# Designing a minibinder against UPF0311 protein E8L99_02660

How can a small helical protein grip a surface that mixes exposed backbone, nonpolar side chains and charges of both signs? That is the problem posed by this largely loop-built site on UPF0311 protein E8L99_02660, from Hyphomicrobiales. However plausible, the structures and binding effects described here are only computed predictions.

Target sequence: MSFASSRRPPMPAPSLVPVFSIAAEVAPAVEVGMTPVGERRLIPILGGEVTGPRLSGKVLPGGTDYQSIRDAGLADIHARYVIETADGARIYVENTGIRRGPPDLIARLRQGEVIDASKIYFRTVPRFETASPDHLWLMRSIFVCVGTRLPDRVLLDIYEVG

Starting binder: DEDEDEDSDELDEEEEAFAREYMSEEDRLLLRHLRRLAARLKRVMGDDGDPEEFRERIAENYDLAVEAGYGNASEEAKPALVALYAHKYFGV

Predicted structure:
């Protein structure tokens, strides 16, 4: 028996509840280049701010997005970094997803132009790890994120899947 | 290498005069972005580039950068900045 039986109605669509946003400051890409397994780019994360109803703090330096470029308009995002909360806790973040758009707009975005965010698909699924009891809710839900790449920072709006 | 000039925060005299007349301290990121963009666009477009296309690209990015939170300079600042960089890079 299939869970996707056509005779059973699906459960209602889950809700998306905004929980916080990250403005991650980034450095120019380090271009590794075309490798036998695809094009590799690293986007160093220099710092940043975390604001929102459920979390506030800062992004610690030392993280990186390890991008894989599948083609001229499609990148796999894989960022790893640490948030330090306003109350002093540390949260490890691993954020994976997709950035895609028309190849000409992606080329201009990669060159440091601001691109109309409605024309770029940038969606990720962040995962979190922390030893702080006050922040364990981050490890007890699924989250999704809408990203916006700007010349010197990445904006990440994070939603809890209800 | 050539990217070092694009990353400089140092304004020339005309840019300093523009900033004094049209911008506040909170607009520094906007000016830095558009300064870097203008230089990069000139390099990509070359001497044969269309100055009107250059103006349009600068003006469009001005609006998008303001929307993105890079600054909030007056409505008069945009055409003045476009004119400054069109003159600087294309002599028009």
């Amino acid at each position: 028996m299939s869970f996707a039986s056509s005779r059973r109605p699906p459960m209602p669509a889950p809700s998306l509840v905004p929980v916080f946003s990250i403005a991650a400051e980034v450095a120019p890409a380090v271009e590794v280049g075309m490798t036998p397994v695809g094009e590799r780019r690293l986007i160093p994360i220099l710092g940043g701010e975390v604001t929102g109803p459920r979390l506030s703090g800062k992004v610690l330096p030392g993280g990186t997005d390890y991008q894989s470029i599948r083609d001229a308009g499609l990148a796999d995002i894989h960022a790893r970094y640490v948030i330090e909360t306003a109350d002093g806790a540390r949260i490890y973040v691993e954020n994976t997803g997709i950035r895609r758009g028309p190849p000409d707009l992606i080329a201009r975005l990669r060159q440091g132009e601001v691109i109309d965010a409605s024309k770029i698909y940038f969606r990720t699924v962040p995962r979190f790890e922390t030893a702080s009891p006050d922040h364990l809710w981050l490890m007890r839900s699924i989250f999704v994120c809408v990203g916006t790449r700007l010349p010197d920072r990445v904006l990440l709006d994070i939603y809890e899947v209800g | 290498d050539e990217d070092e000039d694009e990353d400089s925060d140092e304004l020339d005299e005309e840019e300093e005069a523009f900033a004094r007349e049209y911008m506040s301290e909170e607009d520094r990121l906007l000016l830095r972005h558009l300064r870097r963009l203008a230089a990069r666009l000139k390099r990509v477009m070359g001497d044969d580039g269309d100055p009107e296309e250059f103006r349009e690209r600068i003006a469009e990015n001005y609006d998008l950068a303001v929307e993105a939170g890079y600054g909030n300079a007056s409505e008069e600042a945009k055409p003045a900045l476009v004119a400054l960089y069109a003159h600087k890079y294309f002599g028009v």

Mutations are always in the binder, and residues numbered above 100 belong to the target. Each design is compared with the working design, the best one so far.

## Design 1

Problem: Is L64R predicted to compromise binding?

Solution: Yes, it is. Leu64, in binder helix 3, rests against the target's Val114, Ile115 and Asp116. Arginine keeps only Val114, adding a hydrogen bond to its backbone, and brings positive charge near Arg108. Lost packing and repulsion probably outweigh the new bond, so leucine stays.

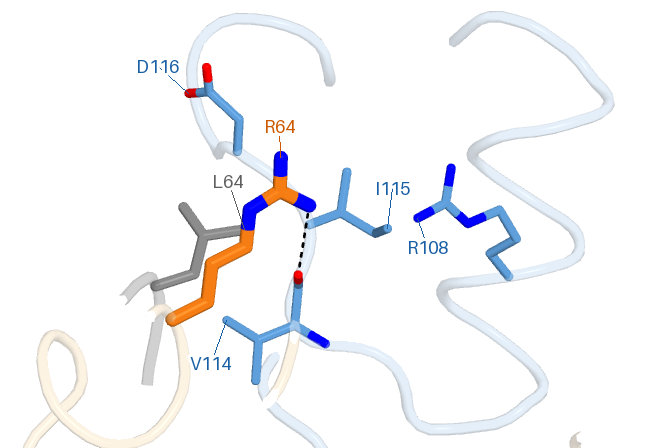
L64R near Arg108, Val114, Ile115 and Asp116, with the old side chain gray, the new one orange and target residues blue. Only one of the repeated predictions is pictured each time, with dashes for its possible hydrogen bonds; the text goes by what most predictions agree on, which may be fewer bonds.

## Design 2

Problem: Would the N61I variant be expected to bind more weakly or more strongly?

Solution: Far more weakly, most likely. Asn61, in helix 3, hydrogen-bonds to Glu113 and the Val114 backbone. Isoleucine's side chain can make neither bond, which may explain why no reliable binding arrangement emerges.

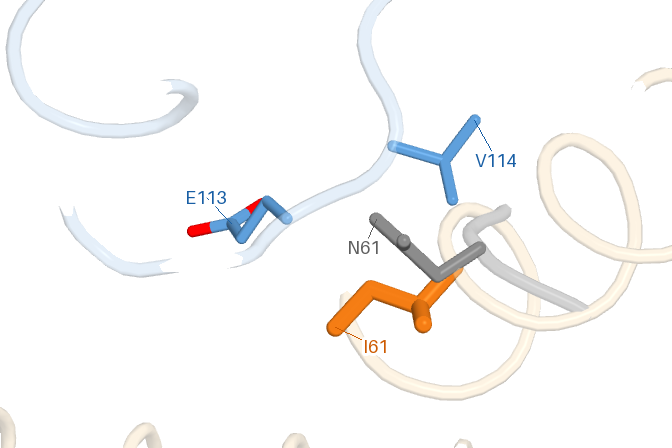
N61I, overlaid on the working design's pose, beside Glu113 and Val114.

## Design 3

Problem: What is the predicted effect of R57Y on binding?

Solution: Negative, and strongly so. Arg57, also in helix 3, forms a salt bridge with Glu113, despite lying near the like-charged Arg108. With neutral tyrosine, the binder cannot be placed dependably, suggesting that the bridge matters more than the repulsion.

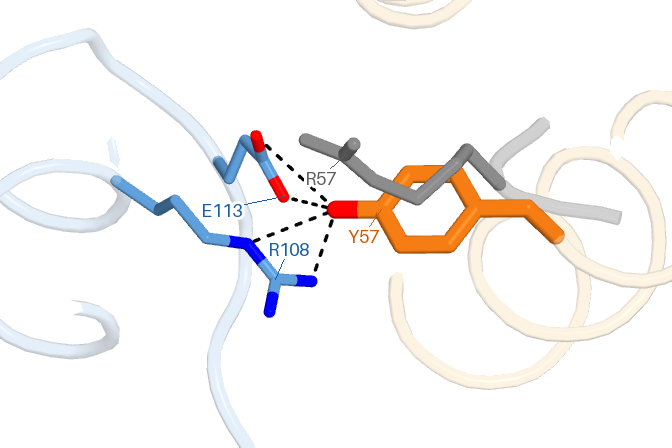
R57Y beside Arg108 and Glu113.

## Design 4

Problem: Predict the direction in which E60Q + L64R shifts affinity.

Solution: Downward; predicted affinity drops. In helix 3, Glu60's salt bridge with Arg108 becomes a neutral hydrogen bond, while Arg64 again gives up Ile115 and Asp116. L64R is unfavorable alone, so the cost of E60Q remains unclear.

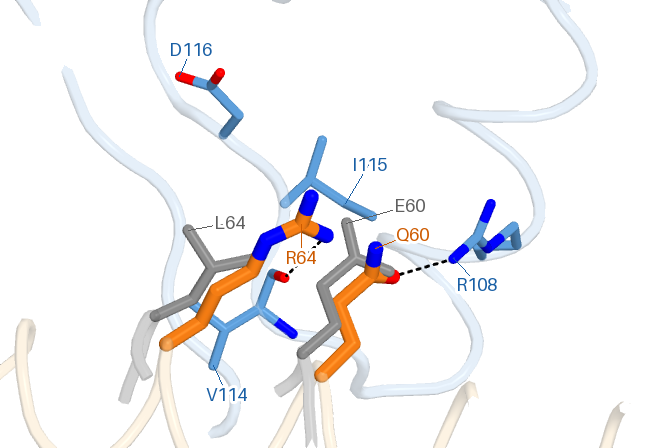
E60Q + L64R near Arg108, Val114, Ile115 and Asp116.

## Design 5

Problem: Does R40H + N61V improve predicted binding?

Solution: No, it makes it much worse. Arg40, in helix 2, hydrogen-bonds to the Gln111 backbone, but the variant has no trustworthy bound structure to compare. Valine, like isoleucine, removes the amide at 61. That could suffice, although histidine may contribute.

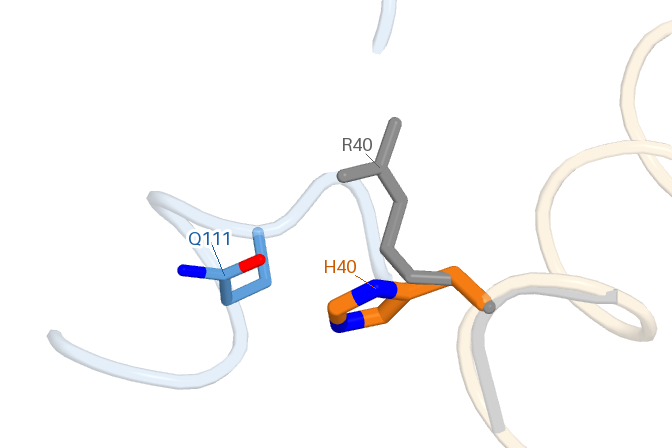
R40H, overlaid on the working design's pose, beside Gln111.

## Design 6

Problem: Is A68Y expected to compromise binding?

Solution: No, it is a predicted improvement. Ala68, in helix 3, touches only Leu150. Tyrosine also reaches Val114 and Thr148 and hydrogen-bonds to the Ala117 backbone. Its ring seems to cover surface that alanine leaves bare, with a hydroxyl suited to the polar edge. A68Y enters the working design.

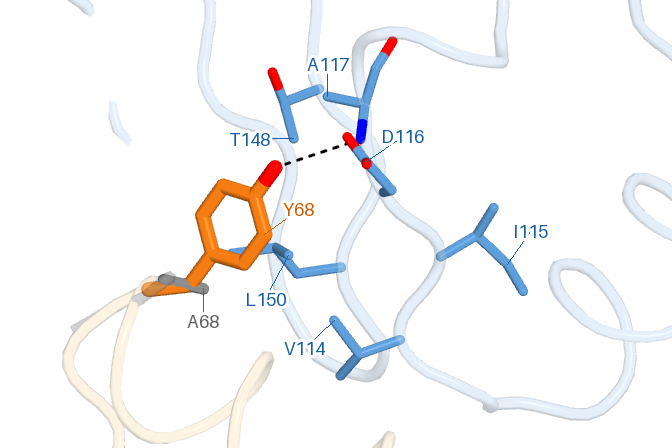
A68Y among Val114, Ala117, Thr148 and Leu150.

## Design 7

Problem: Should Y68Q + V92Q weaken or strengthen predicted binding?

Solution: Weaken it, most likely. Gln68 keeps Leu150 and gains a backbone hydrogen bond with Arg153, but loses Val114, Thr148 and Ala117. Position 92, at the binder's end, makes no lasting target contact either way. The missing ring is the likelier cause, though it is not isolated.

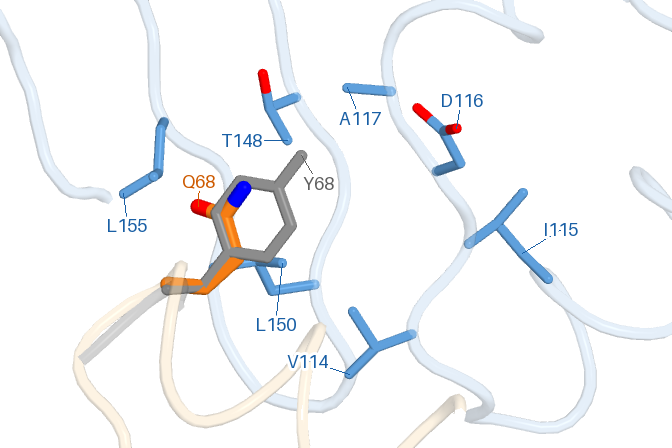
Y68Q among Val114, Ala117, Thr148 and Leu150.

## Design 8

Problem: What, is the modelled effect of R57K?

Solution: Negative. Lysine retains the charge near Arg108, yet loses arginine's packing against it and the Glu113 salt bridge. Glu60's bridge to Arg108 also disappears. Arginine's reach and flat guanidinium group apparently support this network in a way that neither lysine nor tyrosine does.

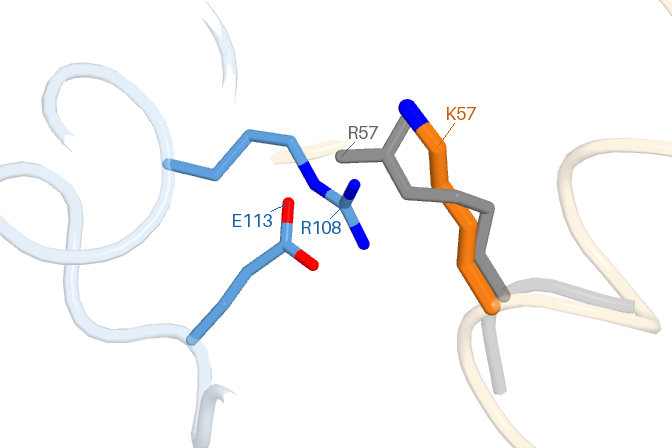
R57K beside Arg108 and Glu113.

## Design 9

Problem: Which way does Y70R shift predicted affinity?

Solution: Downward. Tyr70, in the loop after helix 3, lies against Leu150 and Asp152 and hydrogen-bonds to the latter. Arginine makes a salt bridge with Asp152, but loses the packing and approaches the positive Arg153. The bridge seems to be insufficient compensation.

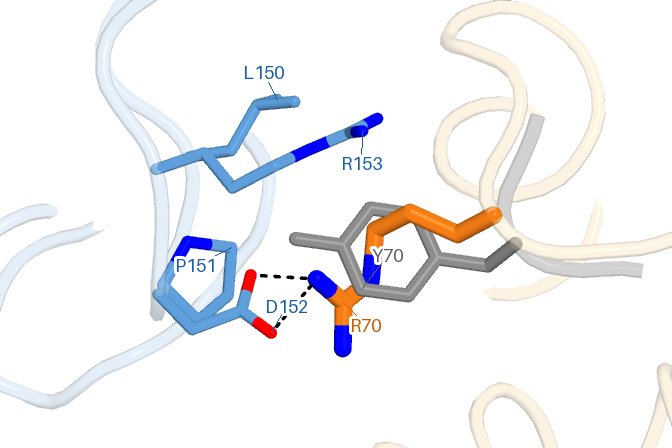
Y70R near Leu150, Pro151, Asp152 and Arg153.

## Design 10

Problem: Is E67K + Y89R predicted to improve binding?

Solution: Yes. In helix 3, Glu67 has no consistent target contact, and lysine merely grazes Asp116. Position 89, in helix 4, makes none before or after. Added positive charge might suit the target's acidic residues, but the contacts do not settle which mutation helps. Both carry forward.

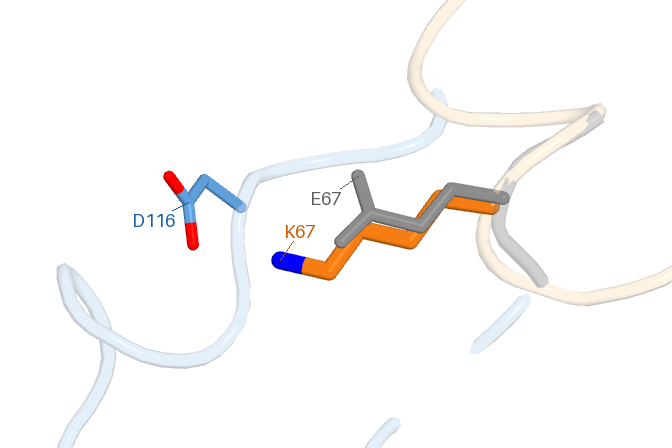
E67K beside Asp116.

## Design 11

Problem: Does R40Y + Y70I compromise modelled binding?

Solution: Yes, severely. Tyr40 leans on Gln111 instead of hydrogen-bonding to its backbone. Ile70 retains Leu150 but loses Asp152, and Arg57 stops packing against Arg108. The lost hydrogen bonds are plausible causes, though the blame cannot be divided.

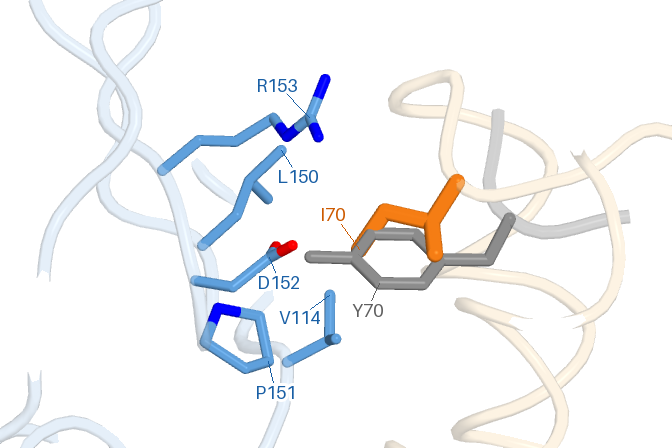
Y70I near Val114, Leu150, Pro151, Asp152 and Arg153.

## Design 12

Problem: Would H33Q + N61Q be expected to bind more weakly or more strongly?

Solution: More strongly, most likely. In helix 2, Gln33 trades histidine's packing on Val114 and Pro151 for a hydrogen bond to the Gly112 backbone. Gln61 loses the Glu113 hydrogen bond but still touches Glu113 and Val114 and bonds to the Val114 backbone. Tyr70 gains contact with Pro151. Amides seem to suit this exposed backbone, though neither mutation earns the credit alone. Both join the working design.

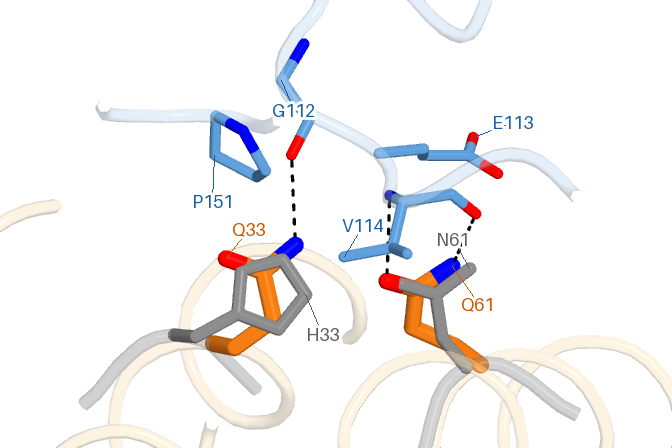
H33Q + N61Q around Gly112, Glu113, Val114 and Pro151.

## Design 13

Problem: How is M23F + L34A predicted to affect binding?

Solution: Negatively, by a wide margin. Neither position 23, in a loop, nor 34, in helix 2, holds a target contact before or after. Elsewhere, Tyr70 gains Arg153 while Glu60 loses its Arg108 salt bridge. Disturbed packing within the binder is a possible cause.

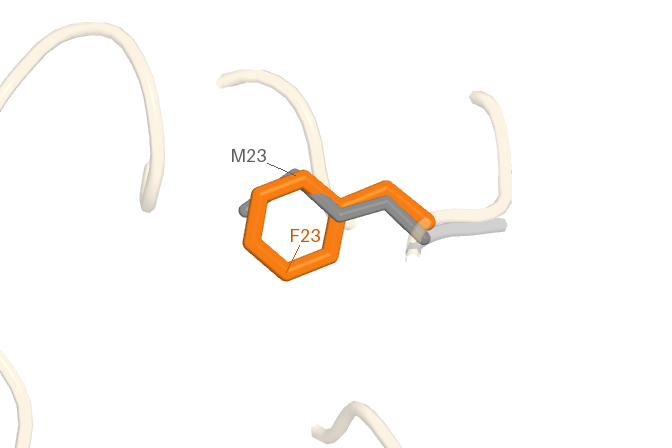
M23F, with no target residue close enough to draw.

## Design 14

Problem: Predict the direction in which A19S shifts affinity.

Solution: Neither direction; affinity is likely about unchanged. In helix 1, neither alanine nor the similarly small serine engages the target. Ala19 stays.

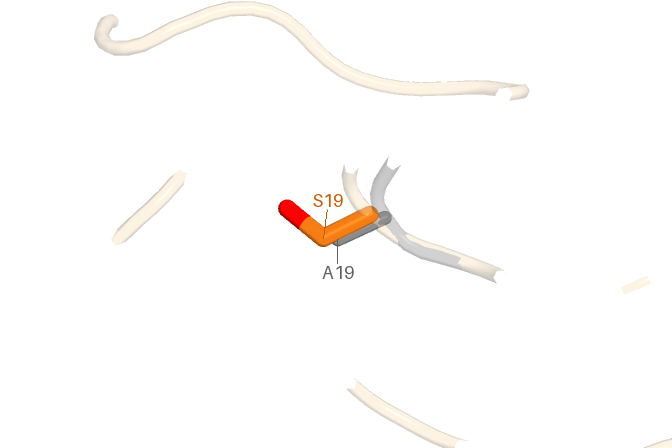
A19S, with no target residue close enough to draw.

## Design 15

Problem: Does M23F + L84F improve computed binding?

Solution: No, it makes it worse. Neither position 23 nor 84, in helix 4, has a stable target contact with either side chain. Pro151 now touches Gln33 instead of Tyr70, which hardly explains the decline. Both designs containing M23F fare poorly, but it is never tried alone.

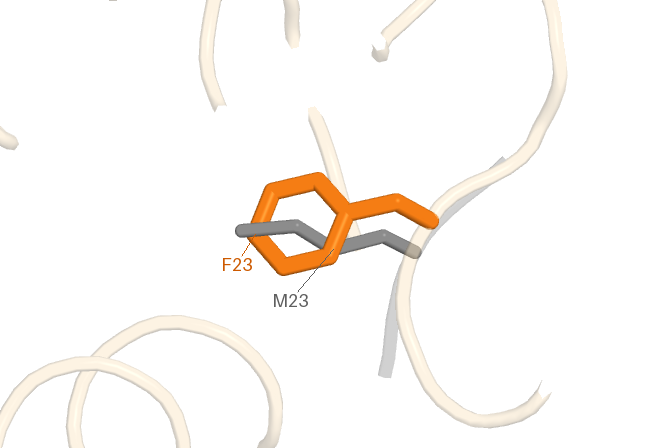
M23F, shown without target residues because none is near enough.

## The final design

Design 12 is the best overall, carrying H33Q + N61Q + E67K + A68Y + Y89R. It is predicted to bind far better than the start, through a confidently modelled interface.

Final binder: DEDEDEDSDELDEEEEAFAREYMSEEDRLLLRQLRRLAARLKRVMGDDGDPEEFRERIAEQYDLAVKYGYGNASEEAKPALVALYAHKRFGV

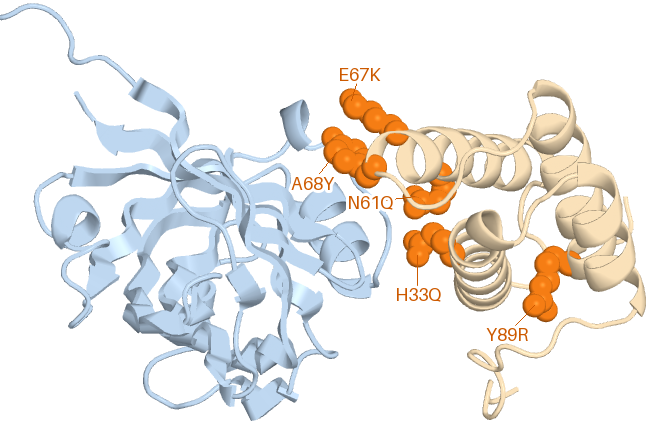
The final complex, with the target pale blue, the binder pale orange and side chains that differ from the start as orange spheres.

## What this target wants

The predictions favor an interface centered on binder helix 3. Arg57 and Glu60 pair with the target's Glu113 and Arg108, an amide at 61 bonds to the Val114 backbone, and Leu64 covers Val114 through Asp116. Tyrosines at 68 and 70 combine packing around Leu150 with hydrogen bonds to the Ala117 backbone and Asp152, respectively. From helix 2, Gln33 bonds to the Gly112 backbone, while Leu37 and Arg40 rest against Glu113 and Gln111. Lys67 and Arg89 are favored as a pair.

The predictions argue against branched nonpolar residues at 61, lysine or tyrosine at 57, and arginine at 64 or 70. They also suggest caution in replacing Tyr68 or reshaping the binder's hydrophobic residues, even those that do not touch the target.